Editing a nanobody against an RWD domain-containing protein

Our target is an RWD domain-containing protein from Spodoptera, or possibly one domain of it: METDNLTKQDEEIEALSAIYGDDWAMESDKTRSYSIKILEKEYEVVLYVTMPEDYPSQSPPSYEFSAPWMDRKDKSELHQALDEIYLENIGECVVFQWVEKIREVLQTIKPKKRREVNERTKSKSPPTVSSDTSLKCSY

Our binder begins as this nanobody: QVQLVESGGGLVQAGDSLRLSCAASGRTDSILWMGWFRQAPGKERERVASIITSSGSIDYADSVKGRFTISRDNAKRTLYLQMNTLKPEDTAVYYCAAVLRGLRAYWGQGTQVTVSS

Co-folded model of the target and the binder:
Amino acid sequence: METDNLTKQDEEIEALSAIYGDDWAMESDKTRSYSIKILEKEYEVVLYVTMPEDYPSQSPPSYEFSAPWMDRKDKSELHQALDEIYLENIGECVVFQWVEKIREVLQTIKPKKRREVNERTKSKSPPTVSSDTSLKCSY
Amino acid sequence: QVQLVESGGGLVQAGDSLRLSCAASGRTDSILWMGWFRQAPGKERERVASIITSSGSIDYADSVKGRFTISRDNAKRTLYLQMNTLKPEDTAVYYCAAVLRGLRAYWGQGTQVTVSS
């Protein structure tokens, strides 16, 4: 059971590396942490995942994504969509489906140029996920 | 599980066209992604073209854009790679690959394409 998890993780890593090429990167072999750069139109999201020993049999990967241009509502909806994918696929590897869901969302997002372009407002709320911890995103 | 069988490789002249086929059998309902890779002698395997089955999204390597076309016949469970305006640098073993739900990857045995100048 647990031994099967590492085999499934290794197969997923091989598949993701083959599918996403240079957009896939190992962040840490020690922690089994990876990133995938997802670019559609002019929008970029970087998905970060860490694969715990009980993935996929008993838990999802830990994940974060970086999308500083994305507003808080869209980030919250994306978090919900990724979590729902795991809940619909408990026991299965899900990172590919997560990446493709992000790609789908990026294809349908309408530009919101009128208020955050060039005016002022880069400051505040920061590109972080919808959480009360302002240092949630890692670099 | 899925089996993938490539066909259509061969020896051609620069400028010629060739069409590769990849027949999929088994649990093809579970395929999430299919693609073509190639590996030339002494080089690393590279992705040539791919398609996401749910969205139909297609991606090509820059070196083949405008010359190669990937397509899929869902009824026959066959993936195609139409290769036009072939160049000697396209010489490689071409592999079909599929990724299924559960994220297991399957590979074909490969088919040789040789383009002479």

Nothing here has been measured; every structure and every effect on binding is a model's prediction. Residues are numbered sequentially along each chain, not by an antibody scheme.

The site is helical, with nonpolar Ala15, Ala18, Ile19 and Phe96 among several glutamates. In the binder's CDR1 loop, Leu32 and Trp33 rest on target Phe96, and Trp33 also meets Ile19. In CDR2, Ile52 lies against target Glu100. In CDR3, Val99 covers target Ala15 and Ile19, Leu103 touches target Glu12, Cys93 and Phe96, and Arg104 forms a salt bridge with target Glu11. From the framework, Phe37 and Trp107 contact target Ala18, while Arg47 hydrogen-bonds to the backbone of target Ile19.

Each step edits the best binder so far, which we call the parent sequence.

What does changing Val99 to Gly and Leu103 to Gln do to binding? It impairs predicted binding, and no reliable pose emerges. Glycine removes the side chain covering target Ala15 and Ile19, and glutamine brings a polar group toward Phe96, so lost hydrophobic contact is a plausible cause.

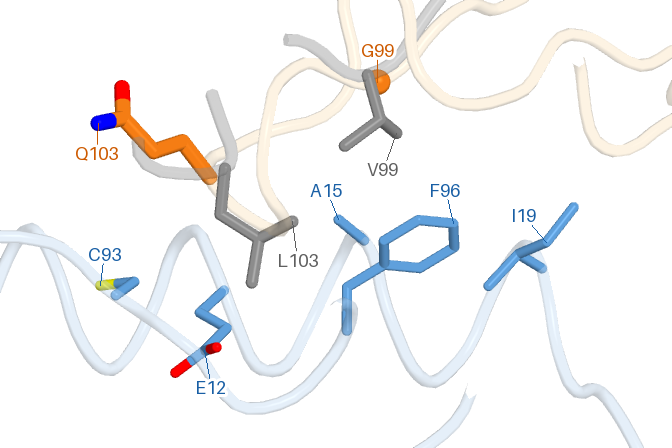
Val99 to Gly and Leu103 to Gln near target Ala15, Ile19 and Phe96, with old side chains gray, new ones orange and target residues blue. Each close-up shows one of several predicted models, with close polar atoms joined by dashes; the text counts only contacts that most of the models share.

Which binds more strongly, the parent sequence or a variant with Leu32 to Arg and Ile52 to Met? The parent sequence, by a wide predicted margin. The variant cannot be placed with confidence. A charge beside target Phe96 may be costly, as may a more flexible side chain at target Glu100.

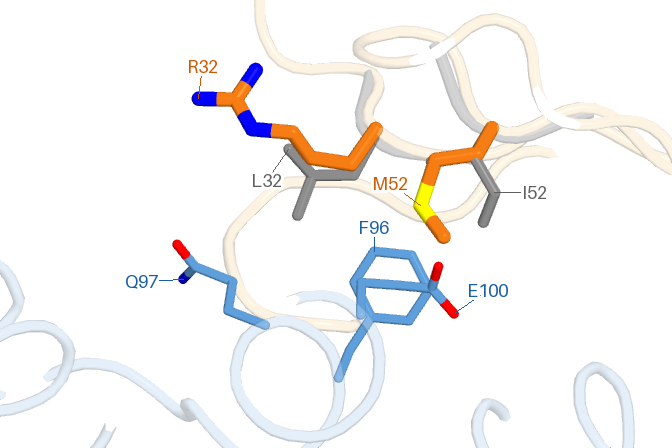
Leu32 to Arg and Ile52 to Met, laid onto the earlier pose near target Phe96 and Glu100.

Should we expect Leu32 to Ile, Ser57 to Glu and Gly102 to Arg to keep, gain or lose binding? They are likely to keep it, and the parent sequence stays. Ile32 still meets target Phe96, and Arg102 finds no steady partner. Where Ser57 grazed target Gln107, Glu57 pairs with target Arg103 but also approaches target Glu40, so attraction and repulsion may cancel.

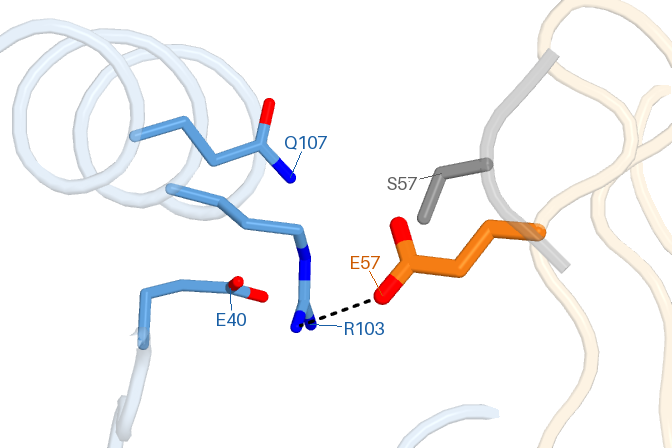
Ser57 to Glu with target Glu40, Arg103 and Gln107.

How should we rank Ile52 to Leu, Val99 to Arg and Gly102 to Thr? Far below the parent sequence in predicted binding, with no dependable pose. A long, charged arginine seems ill suited to valine's place on target Ala15 and Ile19, though this step does not isolate it.

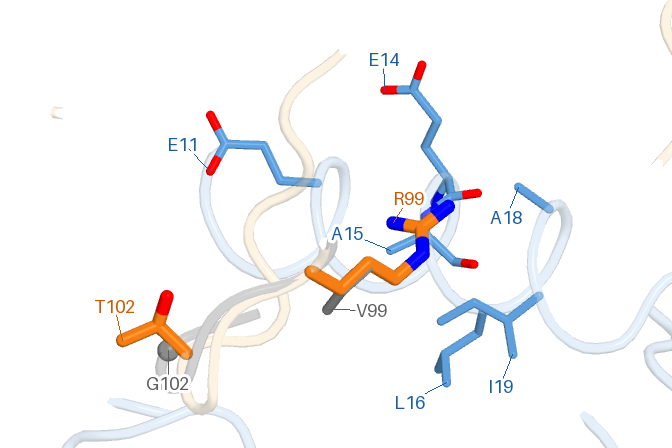
Val99 to Arg and Gly102 to Thr, laid onto the earlier pose near target Ala15, Ala18 and Ile19.

Where does a variant with Ser57 to Asn, Gly102 to Ser and Leu103 to Thr land? On par in the prediction, so it is not adopted. Asn57 and Ser102 only brush the target. Thr103 retains contact with target Glu12 and Phe96 and hydrogen-bonds to the Cys93 backbone, perhaps offsetting the loss of binder Arg104's salt bridge.

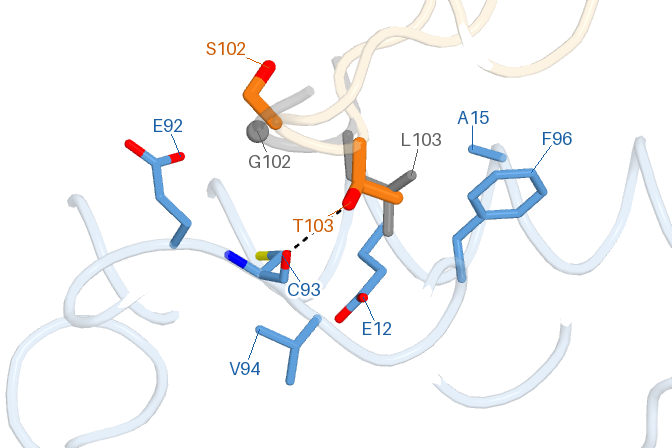
Leu103 to Thr and Gly102 to Ser with target Glu12, Cys93 and Phe96.

What happens to binding with Trp33 to Leu, Ser57 to Tyr and Arg101 to Pro? It is predicted to fall sharply, and the pose is uncertain. Leucine offers target Ile19 and Phe96 less surface than tryptophan, and proline may distort CDR3.

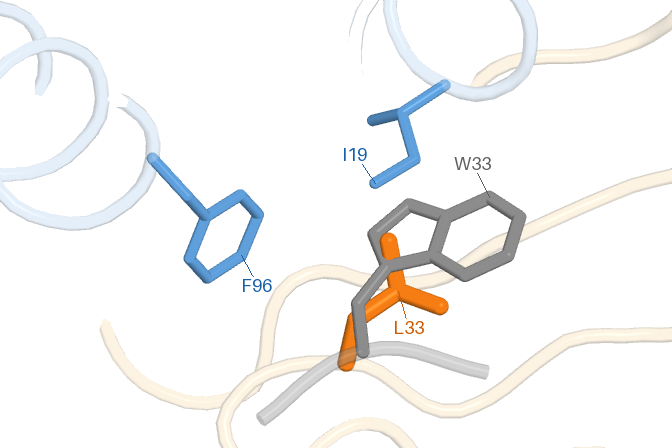
Trp33 to Leu with target Ile19 and Phe96.

Which is stronger, the parent sequence or a variant with Trp33 to Tyr, Ile52 to Arg and Gly102 to Leu? The prediction favors the parent sequence. Arginine could in principle pair with target Glu100, but no trustworthy pose supports that, and tyrosine's smaller ring may cover target Ile19 and Phe96 less well.

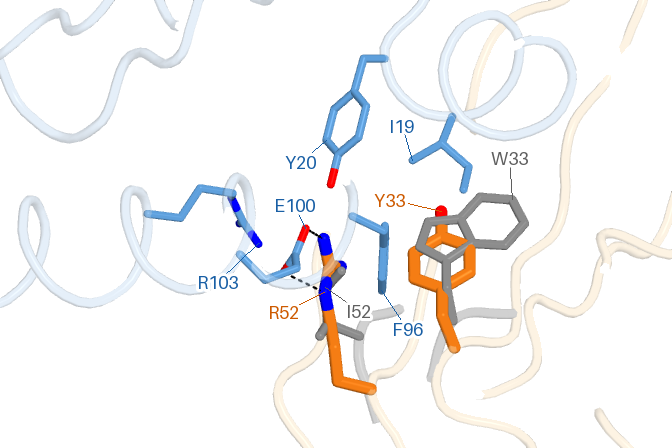
Trp33 to Tyr and Ile52 to Arg with target Ile19, Phe96 and Glu100.

Would you expect Ile52 to Phe, Ser57 to Arg and Gly102 to Ser to keep, gain or lose binding? A large gain is predicted, and all three enter the parent sequence. Phe52 trades isoleucine's contact with target Glu100 for Ile19 and Phe96, natural partners for an aromatic ring. Arg57 forms a salt bridge with Glu100 and lies against target Arg103 despite their like charges. Elsewhere, binder Trp33 reaches target Ala18, and target Glu14 gains a contact from binder Ala105 and a hydrogen bond from Trp107. Ser102 has no steady contact, so the CDR2 edits are the likelier causes, though we cannot separate them.

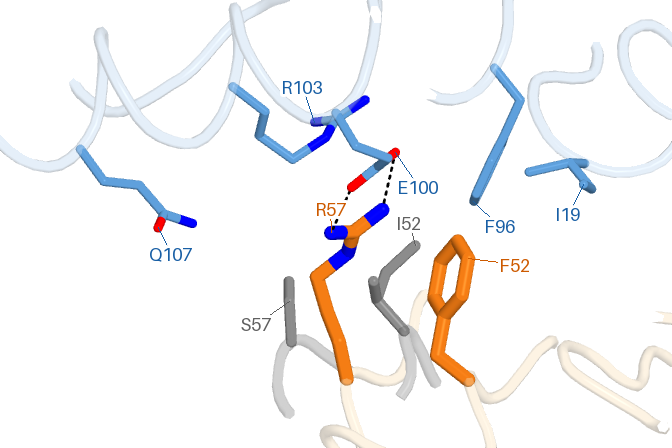
Ile52 to Phe and Ser57 to Arg with target Ile19, Phe96, Glu100 and Arg103.

How should Ser54 to Glu with Arg101 to Tyr be ranked? Above the parent sequence in predicted binding, and both are carried forward. Neither position touches the target steadily before or after, so the contacts do not explain the gain.

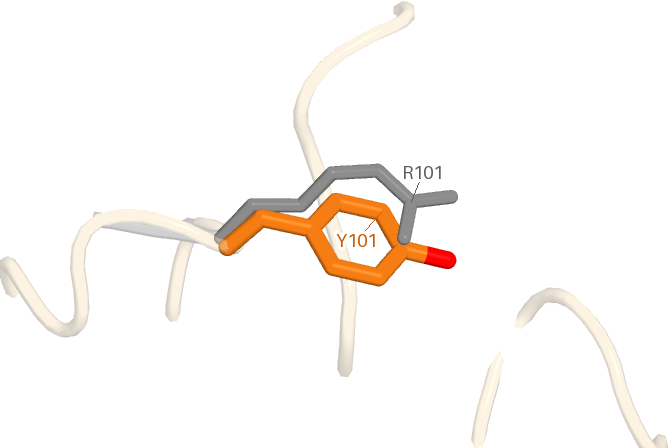
Arg101 to Tyr, with no target residue near enough to draw.

Where do Leu32 to Tyr, Arg57 to Gly and Arg104 to Tyr leave us? Far below the parent sequence in the prediction, without a credible pose. The arginines that paired with target Glu100 and Glu11 are gone, and a bulkier ring must fit beside target Phe96; any of these may contribute.

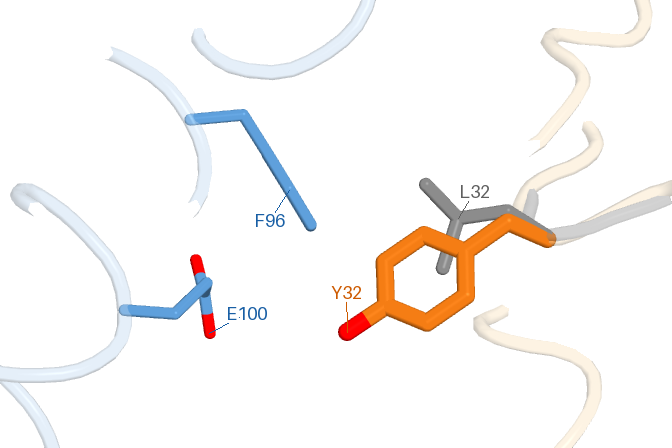
Leu32 to Tyr, laid onto the earlier pose near target Phe96 and Glu100.

What do Trp33 to Ile, Val99 to Thr and Leu103 to Met do to binding? They weaken it greatly in the model, which settles on no clear pose. Trp33 and Val99 both cover target Ile19, so shrinking one and making the other polar probably undermines that nonpolar patch.

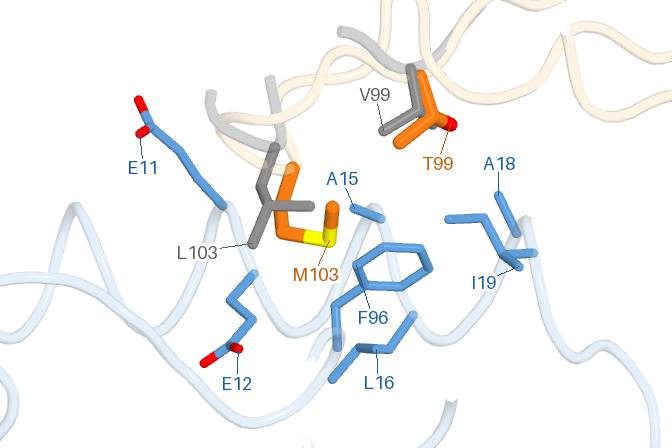
Val99 to Thr and Leu103 to Met, laid onto the earlier pose near target Ala15, Ile19 and Phe96.

Which binds better, the parent sequence or a variant with Leu32 to Asp and Ala105 to Gly? The parent sequence is predicted to be much stronger, and the variant's placement is unresolved. Aspartate is presumably a poor neighbor for target Phe96, and glycine gives up the methyl group that met target Glu14.

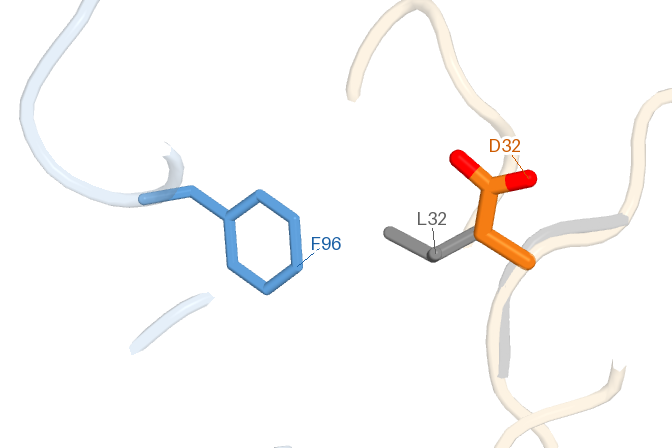
Leu32 to Asp, laid onto the earlier pose beside target Phe96.

Is binding kept, gained or lost with Leu32 to Arg, Leu103 to Pro and Arg104 to His? A large loss is expected. Arg32 still touches target Phe96, Pro103 lets go of target Ala15 and Phe96 while meeting Cys93, and His104 touches target Glu11 without a salt bridge. New contacts from binder Phe52, Val99 and Tyr101 apparently cannot compensate.

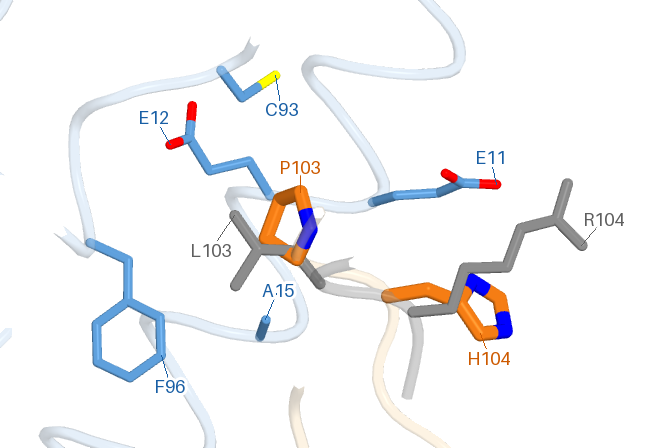
Leu103 to Pro and Arg104 to His with target Glu11, Glu12, Cys93 and Phe96.

How should we rank Trp33 to Tyr, Val99 to Phe and Ala105 to His? Far below the parent sequence in computed binding. Phe99 keeps valine's partners and His105 spreads over target Glu11, Glu14 and Ala15, but the pose shifts, perhaps to fit their bulk. Tyr33 meets target Phe96 instead of Ala18 and Ile19, binder Phe52 leaves target Ile19, and binder Trp107 loses its hydrogen bond.

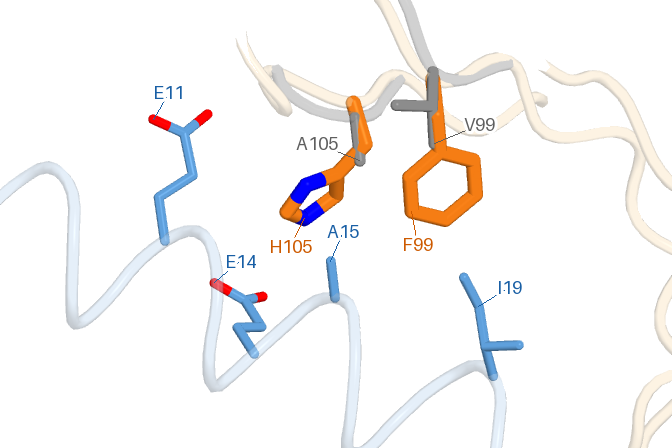
Val99 to Phe and Ala105 to His near target Glu14, Ala15 and Ile19, with the old binder laid onto the new pose.

Where does a variant with Trp33 to Ile, Phe52 to Ile and Arg57 to Trp land? Far below the parent sequence, says the model, with no convincing pose. Removing both rings from target Ile19, along with the charge facing target Glu100, probably costs too much.

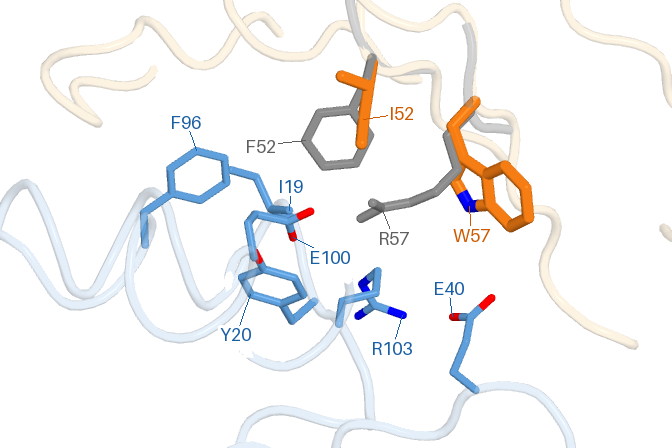
Phe52 to Ile and Arg57 to Trp, laid onto the earlier pose near target Ile19, Phe96 and Glu100.

What is the effect of Leu103 to Met, Arg104 to Gln and Ala105 to Thr? They enhance predicted binding and join the parent sequence. Met103 keeps leucine's contacts with target Glu12, Ala15 and Phe96, and Thr105 stays on target Glu14. Gln104 only skims target Glu11, so that salt bridge appears dispensable. A snugger fit is possible, but no new contact accounts for the gain.

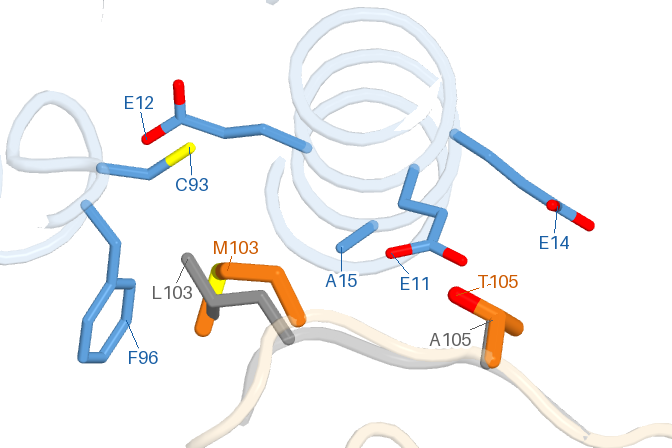
Leu103 to Met and Ala105 to Thr with target Glu12, Glu14, Ala15 and Phe96.

Which is stronger, this parent sequence or a variant with Leu32 to Tyr, Arg57 to Thr and Val99 to Ile? The parent sequence, by a large computed margin. Tyr32 and Ile99 keep their predecessors' partners, whereas Thr57 loses target Glu100 and Arg103. The missing salt bridge is a likely cause, though added bulk at the other positions may matter too.

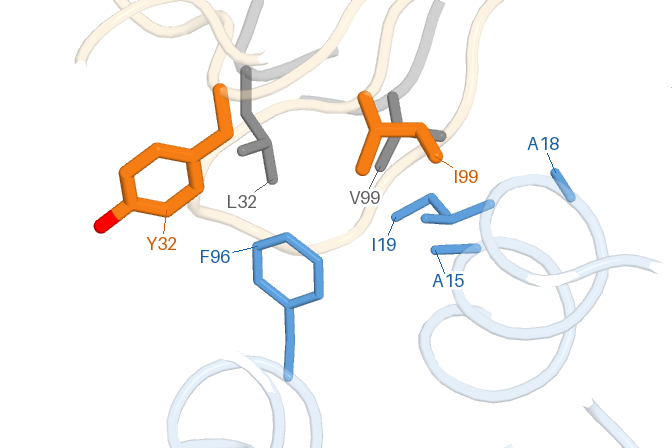
Leu32 to Tyr and Val99 to Ile with target Ala15, Ile19 and Phe96.

Should Leu32 to Tyr with Arg57 to Asn keep, gain or lose binding? It is predicted to lose a great deal. Tyr32 adds contact with target Ile19 and a hydrogen bond to target Glu100, but Asn57 merely grazes target Gln107, and binder Phe52 comes off target Phe96. The hydrogen bond seems no substitute for what is lost.

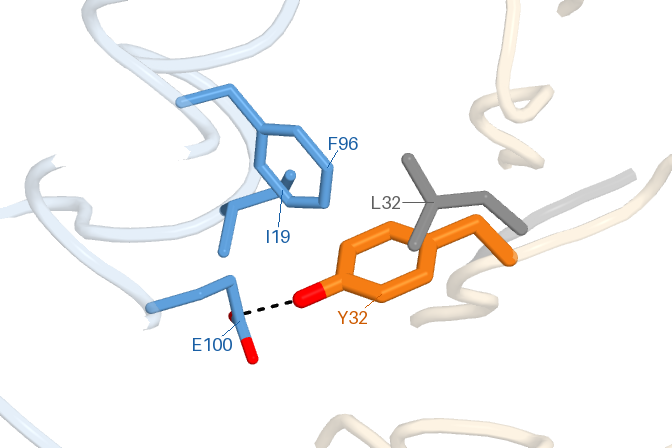
Leu32 to Tyr with target Ile19, Phe96 and Glu100.

The best design overall carries Ile52 to Phe, Ser54 to Glu, Ser57 to Arg, Arg101 to Tyr, Gly102 to Ser, Leu103 to Met, Arg104 to Gln and Ala105 to Thr. Its interface is modelled with confidence, and it is predicted to bind far better than the starting design.

Here is its sequence: QVQLVESGGGLVQAGDSLRLSCAASGRTDSILWMGWFRQAPGKERERVASIFTESGRIDYADSVKGRFTISRDNAKRTLYLQMNTLKPEDTAVYYCAAVLYSMQTYWGQGTQVTVSS

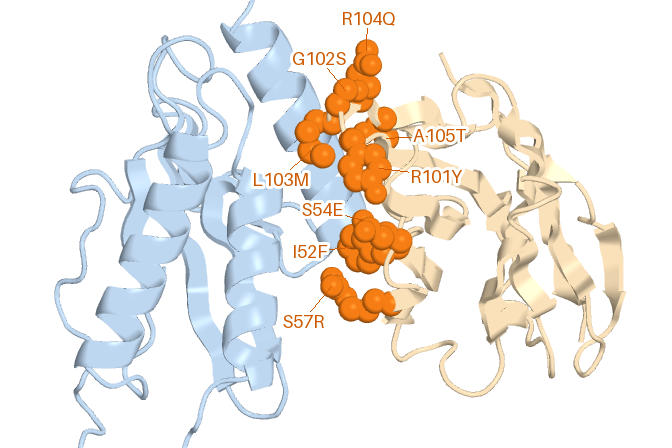
The final complex, with the target pale blue, the binder pale orange and side chains that differ from the start as orange spheres.

So what does this target want? The predictions favor nonpolar cover for its Ala15, Ala18, Ile19 and Phe96. On the binder, that means large aromatics at 33 and 52, leucine or isoleucine at 32, a compact valine at 99, and methionine or leucine at 103, where threonine also seems tolerated. Around this core they favor binder Arg57 pairing with target Glu100 and a small side chain such as Thr105 on target Glu14, supported by framework Phe37, Arg47 and Trp107. A salt bridge to target Glu11 looks optional.

They disfavor variants with charge or tyrosine at binder position 32, a smaller residue at 33, a replacement for Val99 or Arg57, or proline in CDR3. Because every step combines edits, and tyrosine at 32 always comes with the loss of Arg57, each preference for a single position remains an inference.